# Designing a minibinder for a Perkinsus glutaredoxin domain

The target is a glutaredoxin domain-containing protein from Perkinsus, and the sequence here may cover just one of its domains.

Target sequence: MSLFPSDTDDEMKALKGASLDEVITARDCVIFSTPACGWCIKAKRFLTEDLMVRCNFYSLHDSPLLARDLINKTGMRTVPNIYIKGRHVGGYDELQKIYRKCRSGDPVDTDQPICDFMARGHDAVLKASE

The site includes the target loop from Thr34 to Cys37 and the following helix, bearing Gly38, Trp39, Ile41, Lys42 and Arg45. It extends across Leu60, His61, Pro64, Ala67, Leu70 and Ile71 to the loop from Arg77 to Pro80, and to Asp93.

Starting minibinder, 79 residues: DLEKEINPFQHIPIDFQENPEEYLEKYDKRADDFLKKNGLYEEYLKYLKEKGKGKSEDELYDLKAEFIADVIEKILAAQ

The two are predicted to dock like this:
């Protein structure tokens, strides 16, 4: 049985050994995580369960060289560390701030692809119920 | 200071990879202390008994982290 929400799929096995950029672009959403990261799990639930979108849940514990590259690329030494549509979101607080602006109709223009992604699951569910 | 108490749970450093067992032991102690201080340790034990059946050790660490995050979210919402 897989120990992490994102670690049982052939897709995640195909990402073993991938560069940081390949992991970031493999799917429209990746949550970089570690074991015992409660807010990583909250981010996953928010995106995949509440908003019904798909995100890779990538554990840095198994990829220390990639973790180094992530720190160098983002300047962040902590998880959760989130990318959506190839754009660096940041951690849980940053994700929530962007989402609130998307919902209020006042997103920063460069965040529009993130807003569109976060709306994707609800739109798909509504369309299927027609 | 609530922020200092909560912050280590909200932001997990990724530079512990040289000794992950030591990190998880420190996390576990910090987590237990937090739950006891807030009168939630018995609720956590009930949660663990219910949700933790058949879980591996790694999965149990994640359940604990998830429980703490949910508790902290409720505390913050009550502010």
């Amino acid at each position: 049985m897989s120990l992490f929400p994102s670690d049982t799929d052939d897709e995640m096995k195909a990402l073993k050994g991938a560069s940081l950029d390949e992991v970031i672009t493999a799917r429209d959403c990746v949550i970089f995580s570690t074991p015992a990261c409660g807010w990583c799990i909250k981010a996953k639930r928010f995106l995949t369960e509440d908003l019904m979108v798909r995100c890779n849940f990538y554990s840095l514990h198994d990829s220390p060289l990639l973790a180094r590259d992530l720190i160098n690329k983002t300047g962040m030494r902590t998880v959760p560390n989130i990318y959506i549509k190839g754009r660096h979101v940041g951690g849980y607080d940053e994700l929530q701030k962007i989402y609130r602006k998307c919902r209020s109709g006042d997103p920063v223009d460069t965040d529009q692809p993130i807003c569109d992604f976060m709306a994707r699951g609800h739109d798909a569910v509504l369309k299927a119920s027609e | 200071d609530l922020e200092k108490e909560i912050n280590p749970f909200q932001h997990i450093p990724i530079d512990f990879q040289e000794n992950p067992e030591e990190y998880l032991e420190k996390y576990d102690k910090r987590a237990d202390d937090f739950l006891k201080k807030n009168g939630l340790y018995e609720e956590y034990l009930k949660y663990l008994k219910e949700k933790g059946k058949g879980k591996s050790e790694d999965e149990l660490y994640d359940l604990k982290a998830e429980f703490i995050a949910d508790v902290i979210e409720k505390i913050l919402a009550a502010q």

All structures and outcomes here are computed, and no affinity has been measured. Each candidate carries one mutation and is compared with the template, the best design up to that point.

## Asp62Asn

The Asp62Asn candidate is expected to be a much weaker binder. Asp62, in the binder's fourth helix, lies against target Phe4 and Ile41 and hydrogen-bonds to the backbone of Ala36. Asparagine has nearly the same shape but no charge. The candidate cannot be placed reliably on the target, so its contacts offer no explanation, and the mutation is dropped.

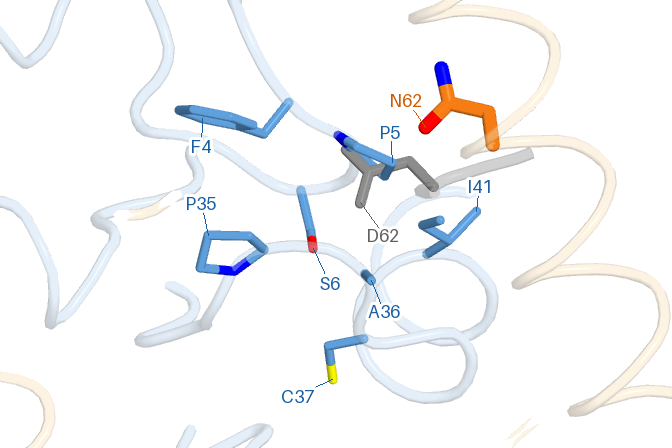
Asp62Asn near target Phe4, Ala36 and Ile41, with the old side chain gray, the new one orange and target residues blue. In every panel, a dashed line is a polar contact in that particular model; some don't hold up in repeat predictions, and the text doesn't count them.

## Ile72Met

Ile72Met is predicted to be harmful. Ile72, also in the fourth helix, rests on target Trp39, whereas methionine only grazes it. Binder Glu73 gains packing against Trp39 and Lys42, evidently without compensating. The branched, less flexible isoleucine probably fits the ring better, and it stays.

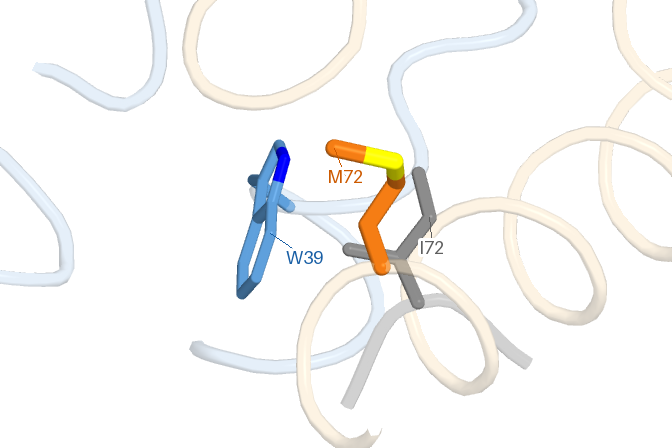
Ile72Met beside target Trp39.

## Ala65Phe

Ala65Phe leaves the score about level. Either side chain at this fourth-helix position touches target Ala36. Binder Tyr23 gains packing and a hydrogen bond at target Pro35, and Glu73 bonds to Trp39, but the binder's His11 and Ile12 lose their hold on target Thr78 and Val79. The gains and losses may cancel, and alanine is retained.

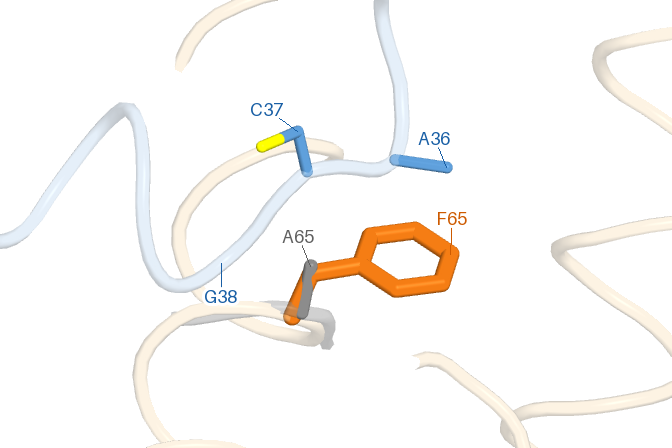
Ala65Phe beside target Ala36, Cys37 and Gly38.

## Gln10Val

Gln10Val is predicted to be harmless, though no improvement. Valine, like glutamine, reaches target Trp39 from the binder's first helix, while neighboring His11 loses contact with target Thr78. The glutamine amide appears dispensable. The template is unchanged.

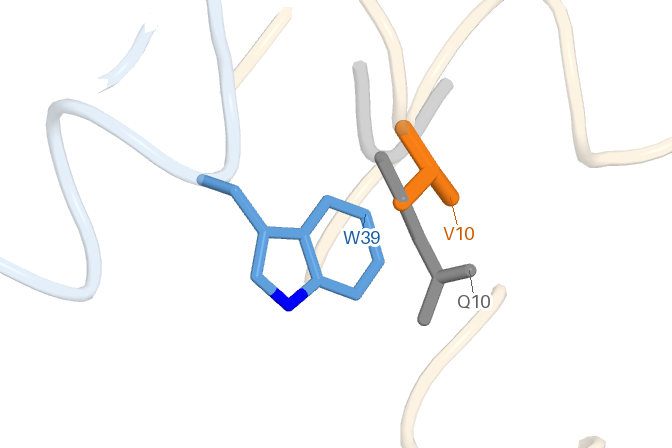
Gln10Val beside target Trp39.

## Gln10Lys

With Gln10Lys, the candidate is expected to be a stronger binder. Lysine keeps the packing on target Trp39 and adds a salt bridge to target Asp93, and binder Glu73 now packs against Lys42. Lysine plausibly suits this spot because its hydrocarbon stem can lie along a ring while its positive tip meets a carboxylate. This candidate becomes the template.

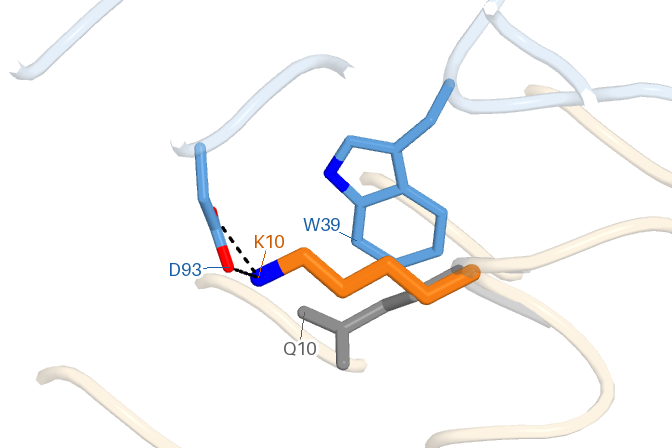
Gln10Lys with target Trp39 and Asp93.

## His11Tyr

The His11Tyr candidate is neither superior nor inferior by the score. In the loop after the binder's first helix, tyrosine preserves histidine's contact with target Thr78 and adds a hydrogen bond to Asp93. Such a bond may do little more than replace one with water. Histidine stays.

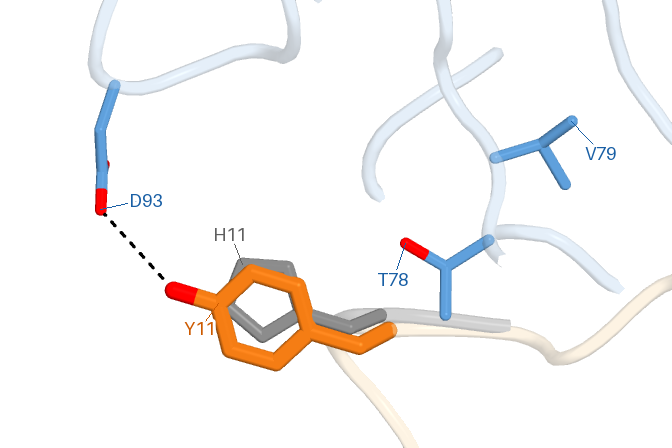
His11Tyr near target Thr78, Val79 and Asp93.

## Asp62Asn on the Lys10 template

Made on the template carrying Lys10, Asp62Asn is predicted to be very harmful. This time asparagine is modelled keeping both the hydrogen bond to the target's Ala36 backbone and the packing on Ile41, and binder Glu73 gains a bond to target Tyr92. These contacts do not explain the drop. Together, the two Asp62Asn results suggest that the negative charge itself matters, so aspartate remains.

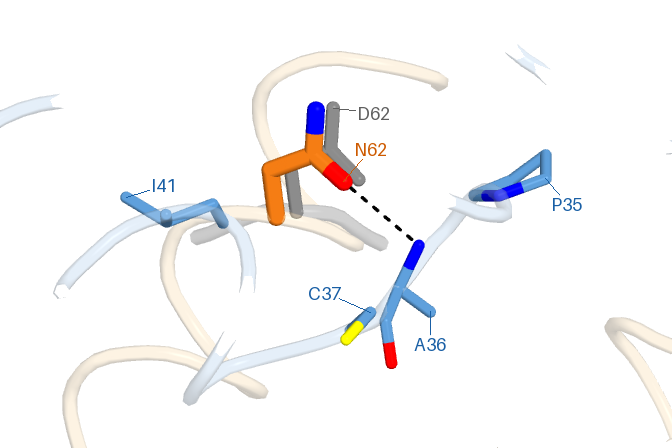
Asp62Asn near target Pro35, Ala36, Cys37 and Ile41.

## His11Asn

His11Asn makes no appreciable difference to predicted binding. Asparagine touches target Thr78 just as histidine does. Since both a smaller and a larger side chain serve about equally, this loop position seems permissive. The mutation is not carried forward.

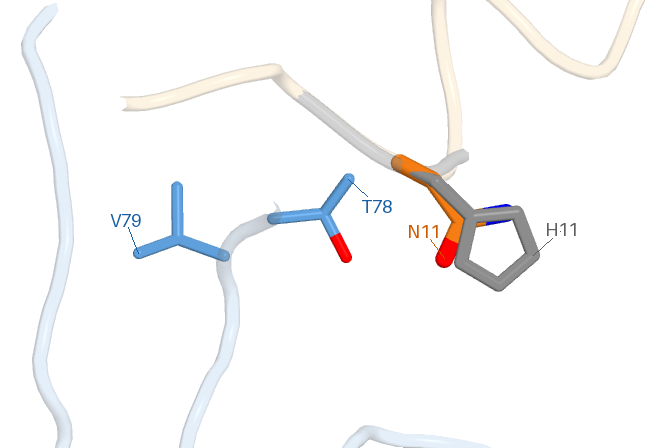
His11Asn beside target Thr78 and Val79.

## Gln17Ile

For Gln17Ile, the prediction is neutral. Gln17, in the binder loop, has no lasting contact with the target, while isoleucine settles against target Leu60, His61 and Pro64. The contacts do not reveal why this added packing brings no gain. The template keeps glutamine.

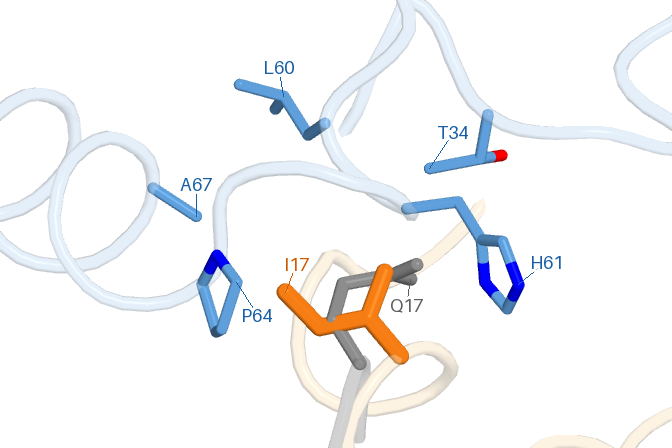
Gln17Ile near target Leu60, His61 and Pro64.

## Lys10Met

Lys10Met is far inferior by the score. Methionine still lies against target Trp39 but cannot form the salt bridge to Asp93. Because it resembles lysine in length and flexibility, the comparison points to the positive charge as the source of lysine's advantage. Lys10 is kept.

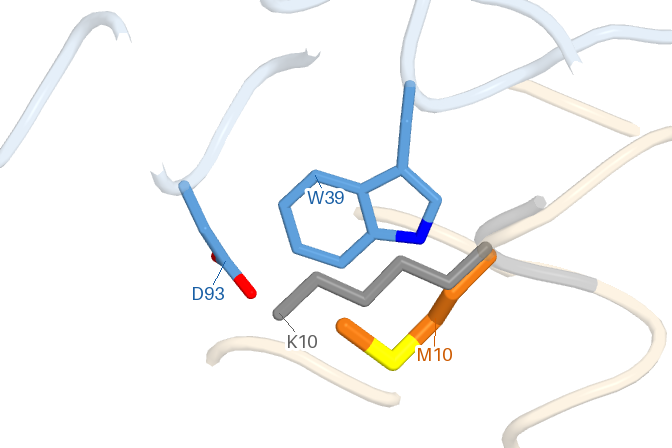
Lys10Met with target Trp39 and Asp93.

## Ala69Asp

A much weaker binder is expected from Ala69Asp. Ala69, in the fourth helix, nestles against target Gly38, Trp39 and Lys42. Aspartate forms salt bridges to Lys42 and Arg45 but leaves Gly38 and Trp39, and the binder shifts.

In the new pose, binder Glu3 and Lys10 make fresh contacts with Trp39, while His11, Pro20 and Asp62 lose their packing on target Thr78, His61 and Ile41, respectively. The likely lesson is that a snug nonpolar spot cannot take a larger, charged group, even with opposite charges nearby. Alanine stays.

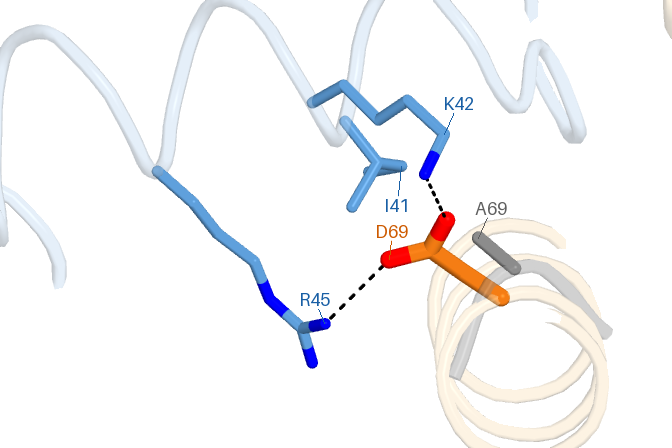
Ala69Asp near target Ile41, Lys42 and Arg45, with the old binder overlaid on the new pose.

## Asp15Asn

Asp15Asn is predicted to be harmless. Asp15, in the binder loop, forms a salt bridge with target Arg77, whereas asparagine makes no persistent contact. That bridge apparently contributes little, as is common for ion pairs exposed to water. With nothing gained, the template stands.

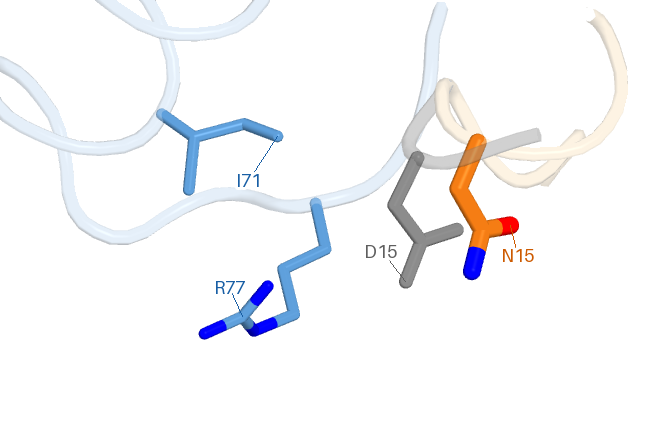
Asp15Asn near target Ile71 and Arg77.

## Lys10Glu

The Lys10Glu candidate is expected to bind much more weakly. Packing on target Trp39 survives, but the salt bridge gives way to a negative charge close to target Asp93, which should repel it. Every residue tried at position 10 touches Trp39, yet only lysine pairs with Asp93, and it remains in the template.

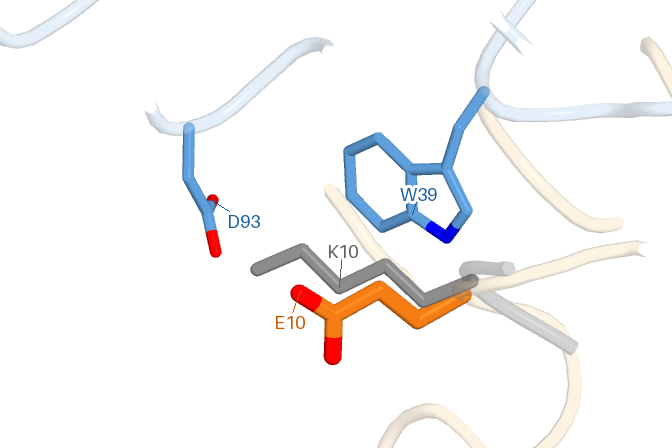
Lys10Glu with target Trp39 and Asp93.

## Pro20Lys

Pro20Lys is superior by the score. In the binder's second helix, proline contacts target His61, whereas lysine lies against Pro35. Binder Ile12 and Phe16 gain packing on target Thr34, and Tyr23 hydrogen-bonds to the Pro35 backbone, although Asp15 loses its bridge to Arg77.

Lysine forms no salt bridge here. The benefit may instead come from a closer fit around Thr34 and Pro35, perhaps allowed by removing the rigid proline. This candidate, with Lys10 and Lys20, becomes the template.

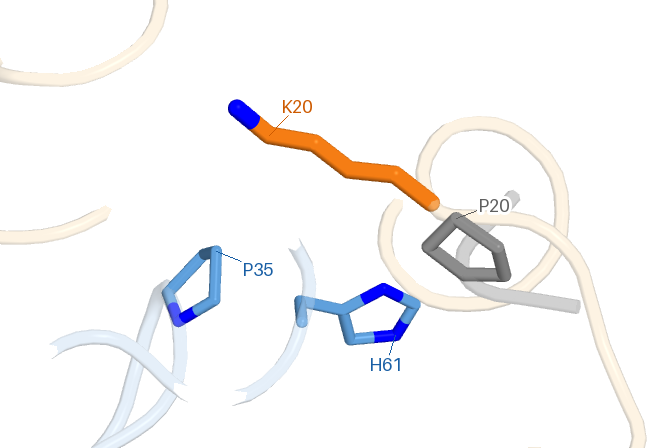
Pro20Lys with target Pro35 and His61.

## Tyr27Phe

Predicted binding is essentially unchanged by Tyr27Phe. Both rings reach from the binder's second helix to target Ala36, so the tyrosine hydroxyl seems unnecessary for this contact. Tyrosine is retained.

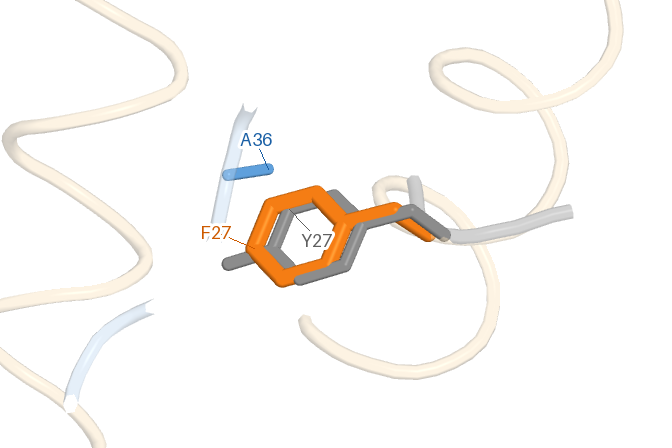
Tyr27Phe beside target Ala36.

## Phe16Glu

Phe16Glu is predicted to be severely harmful. From the binder loop, Phe16 covers target Thr34, Leu60, His61, Pro64 and Ala67, while glutamate holds on to none of them. Binder Ile12 also loses its packing on Thr34 and Cys37 and its backbone hydrogen bond to Val79. The ring probably both fills a largely nonpolar patch and steadies the loop, tasks ill suited to a carboxylate. Phenylalanine stays.

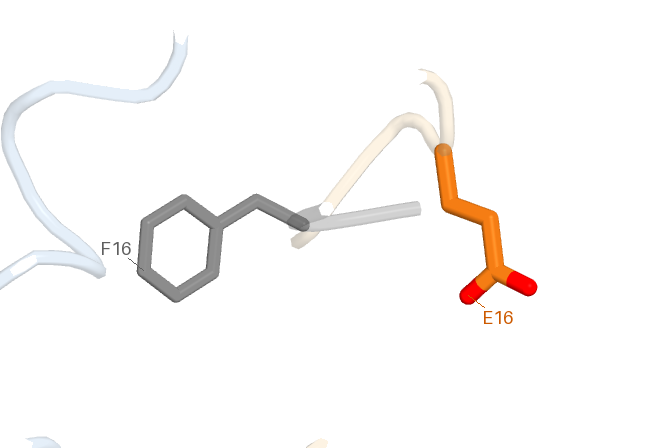
Phe16Glu, with the old binder overlaid on the new pose and no target residue near enough to draw.

## Ile14Glu

By the score, Ile14Glu is greatly inferior. Ile14, in the same loop, sits among target Leu60, Ala67, Ile71, Arg77 and Val79, and its backbone hydrogen-bonds to that of Arg77. Glutamate trades all this for a salt bridge to Arg77, and the pose moves.

Binder Glu18 and Tyr23 find hydrogen bonds to target His61 and Thr34, but Lys10 comes off Trp39, and Ile12 off Thr34 and Cys37. An ion pair appears to be a poor substitute for a hydrophobic anchor, and the mutation is discarded.

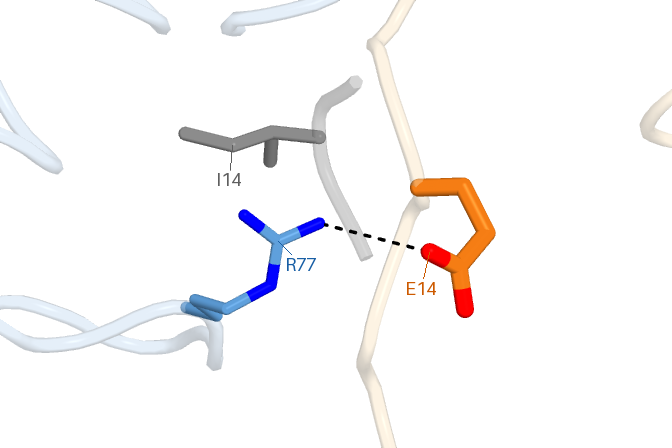
Ile14Glu with target Arg77, with the old binder overlaid on the new pose.

## Asn19Glu

Asn19Glu is predicted to be neither helpful nor harmful. At this loop position, both side chains merely brush target His61, so the added charge probably has little to act on. The template is unchanged.

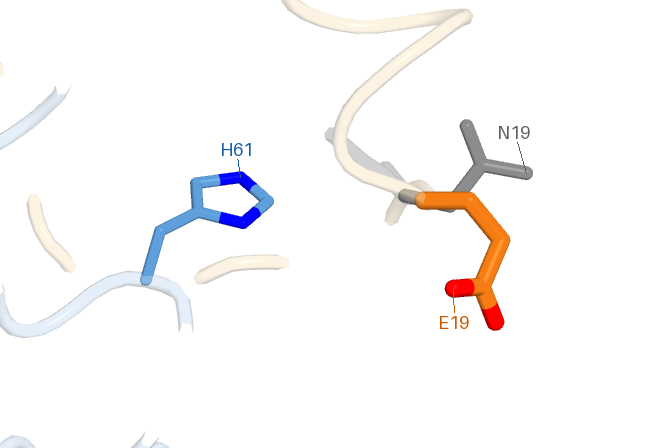
Asn19Glu near target His61.

## The final design and what the target asks for

The best design overall is Gln10Lys + Pro20Lys. It is expected to be a much stronger binder than the starting design, and its interface is modelled with confidence.

Final sequence: DLEKEINPFKHIPIDFQENKEEYLEKYDKRADDFLKKNGLYEEYLKYLKEKGKGKSEDELYDLKAEFIADVIEKILAAQ

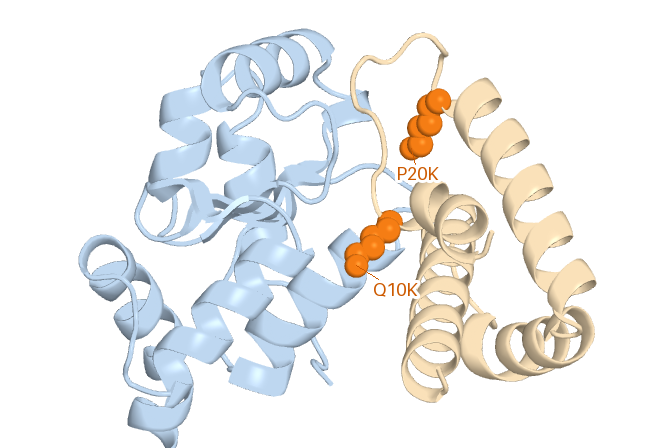
The final complex, with the target pale blue, the binder pale orange and the side chains that differ from the start as orange spheres.

The predictions favor a hydrophobic binder loop. Ile14 and Phe16 cover the surface around target Leu60 and Ala67, Ile12 rests on Thr34, Cys37 and Val79, and the backbones of Ile12 and Ile14 bond to the target's at Val79 and Arg77. Around target Trp39, the models prefer small, nonpolar Ala69 and branched Ile72. Near target Pro35 they prefer Lys20 to proline, with binder Tyr23 alongside.

Charge is favored in specific places: a long, positive side chain at binder position 10 to reach target Asp93, and aspartate at 62 by the Ala36 backbone. Binder Glu66 and Asp70 also pair with the basic patch of target Lys42 and Arg45, though their contribution is untested. Binder positions 11, 15, 17, 19, 27 and 65 tolerate the substitutions tried.

The predictions argue against removing or reversing the charge at 10, neutralizing 62, placing methionine at 72, or putting acidic residues at 14, 16 or 69. On this target, they do not favor a new salt bridge that comes at the cost of close nonpolar packing.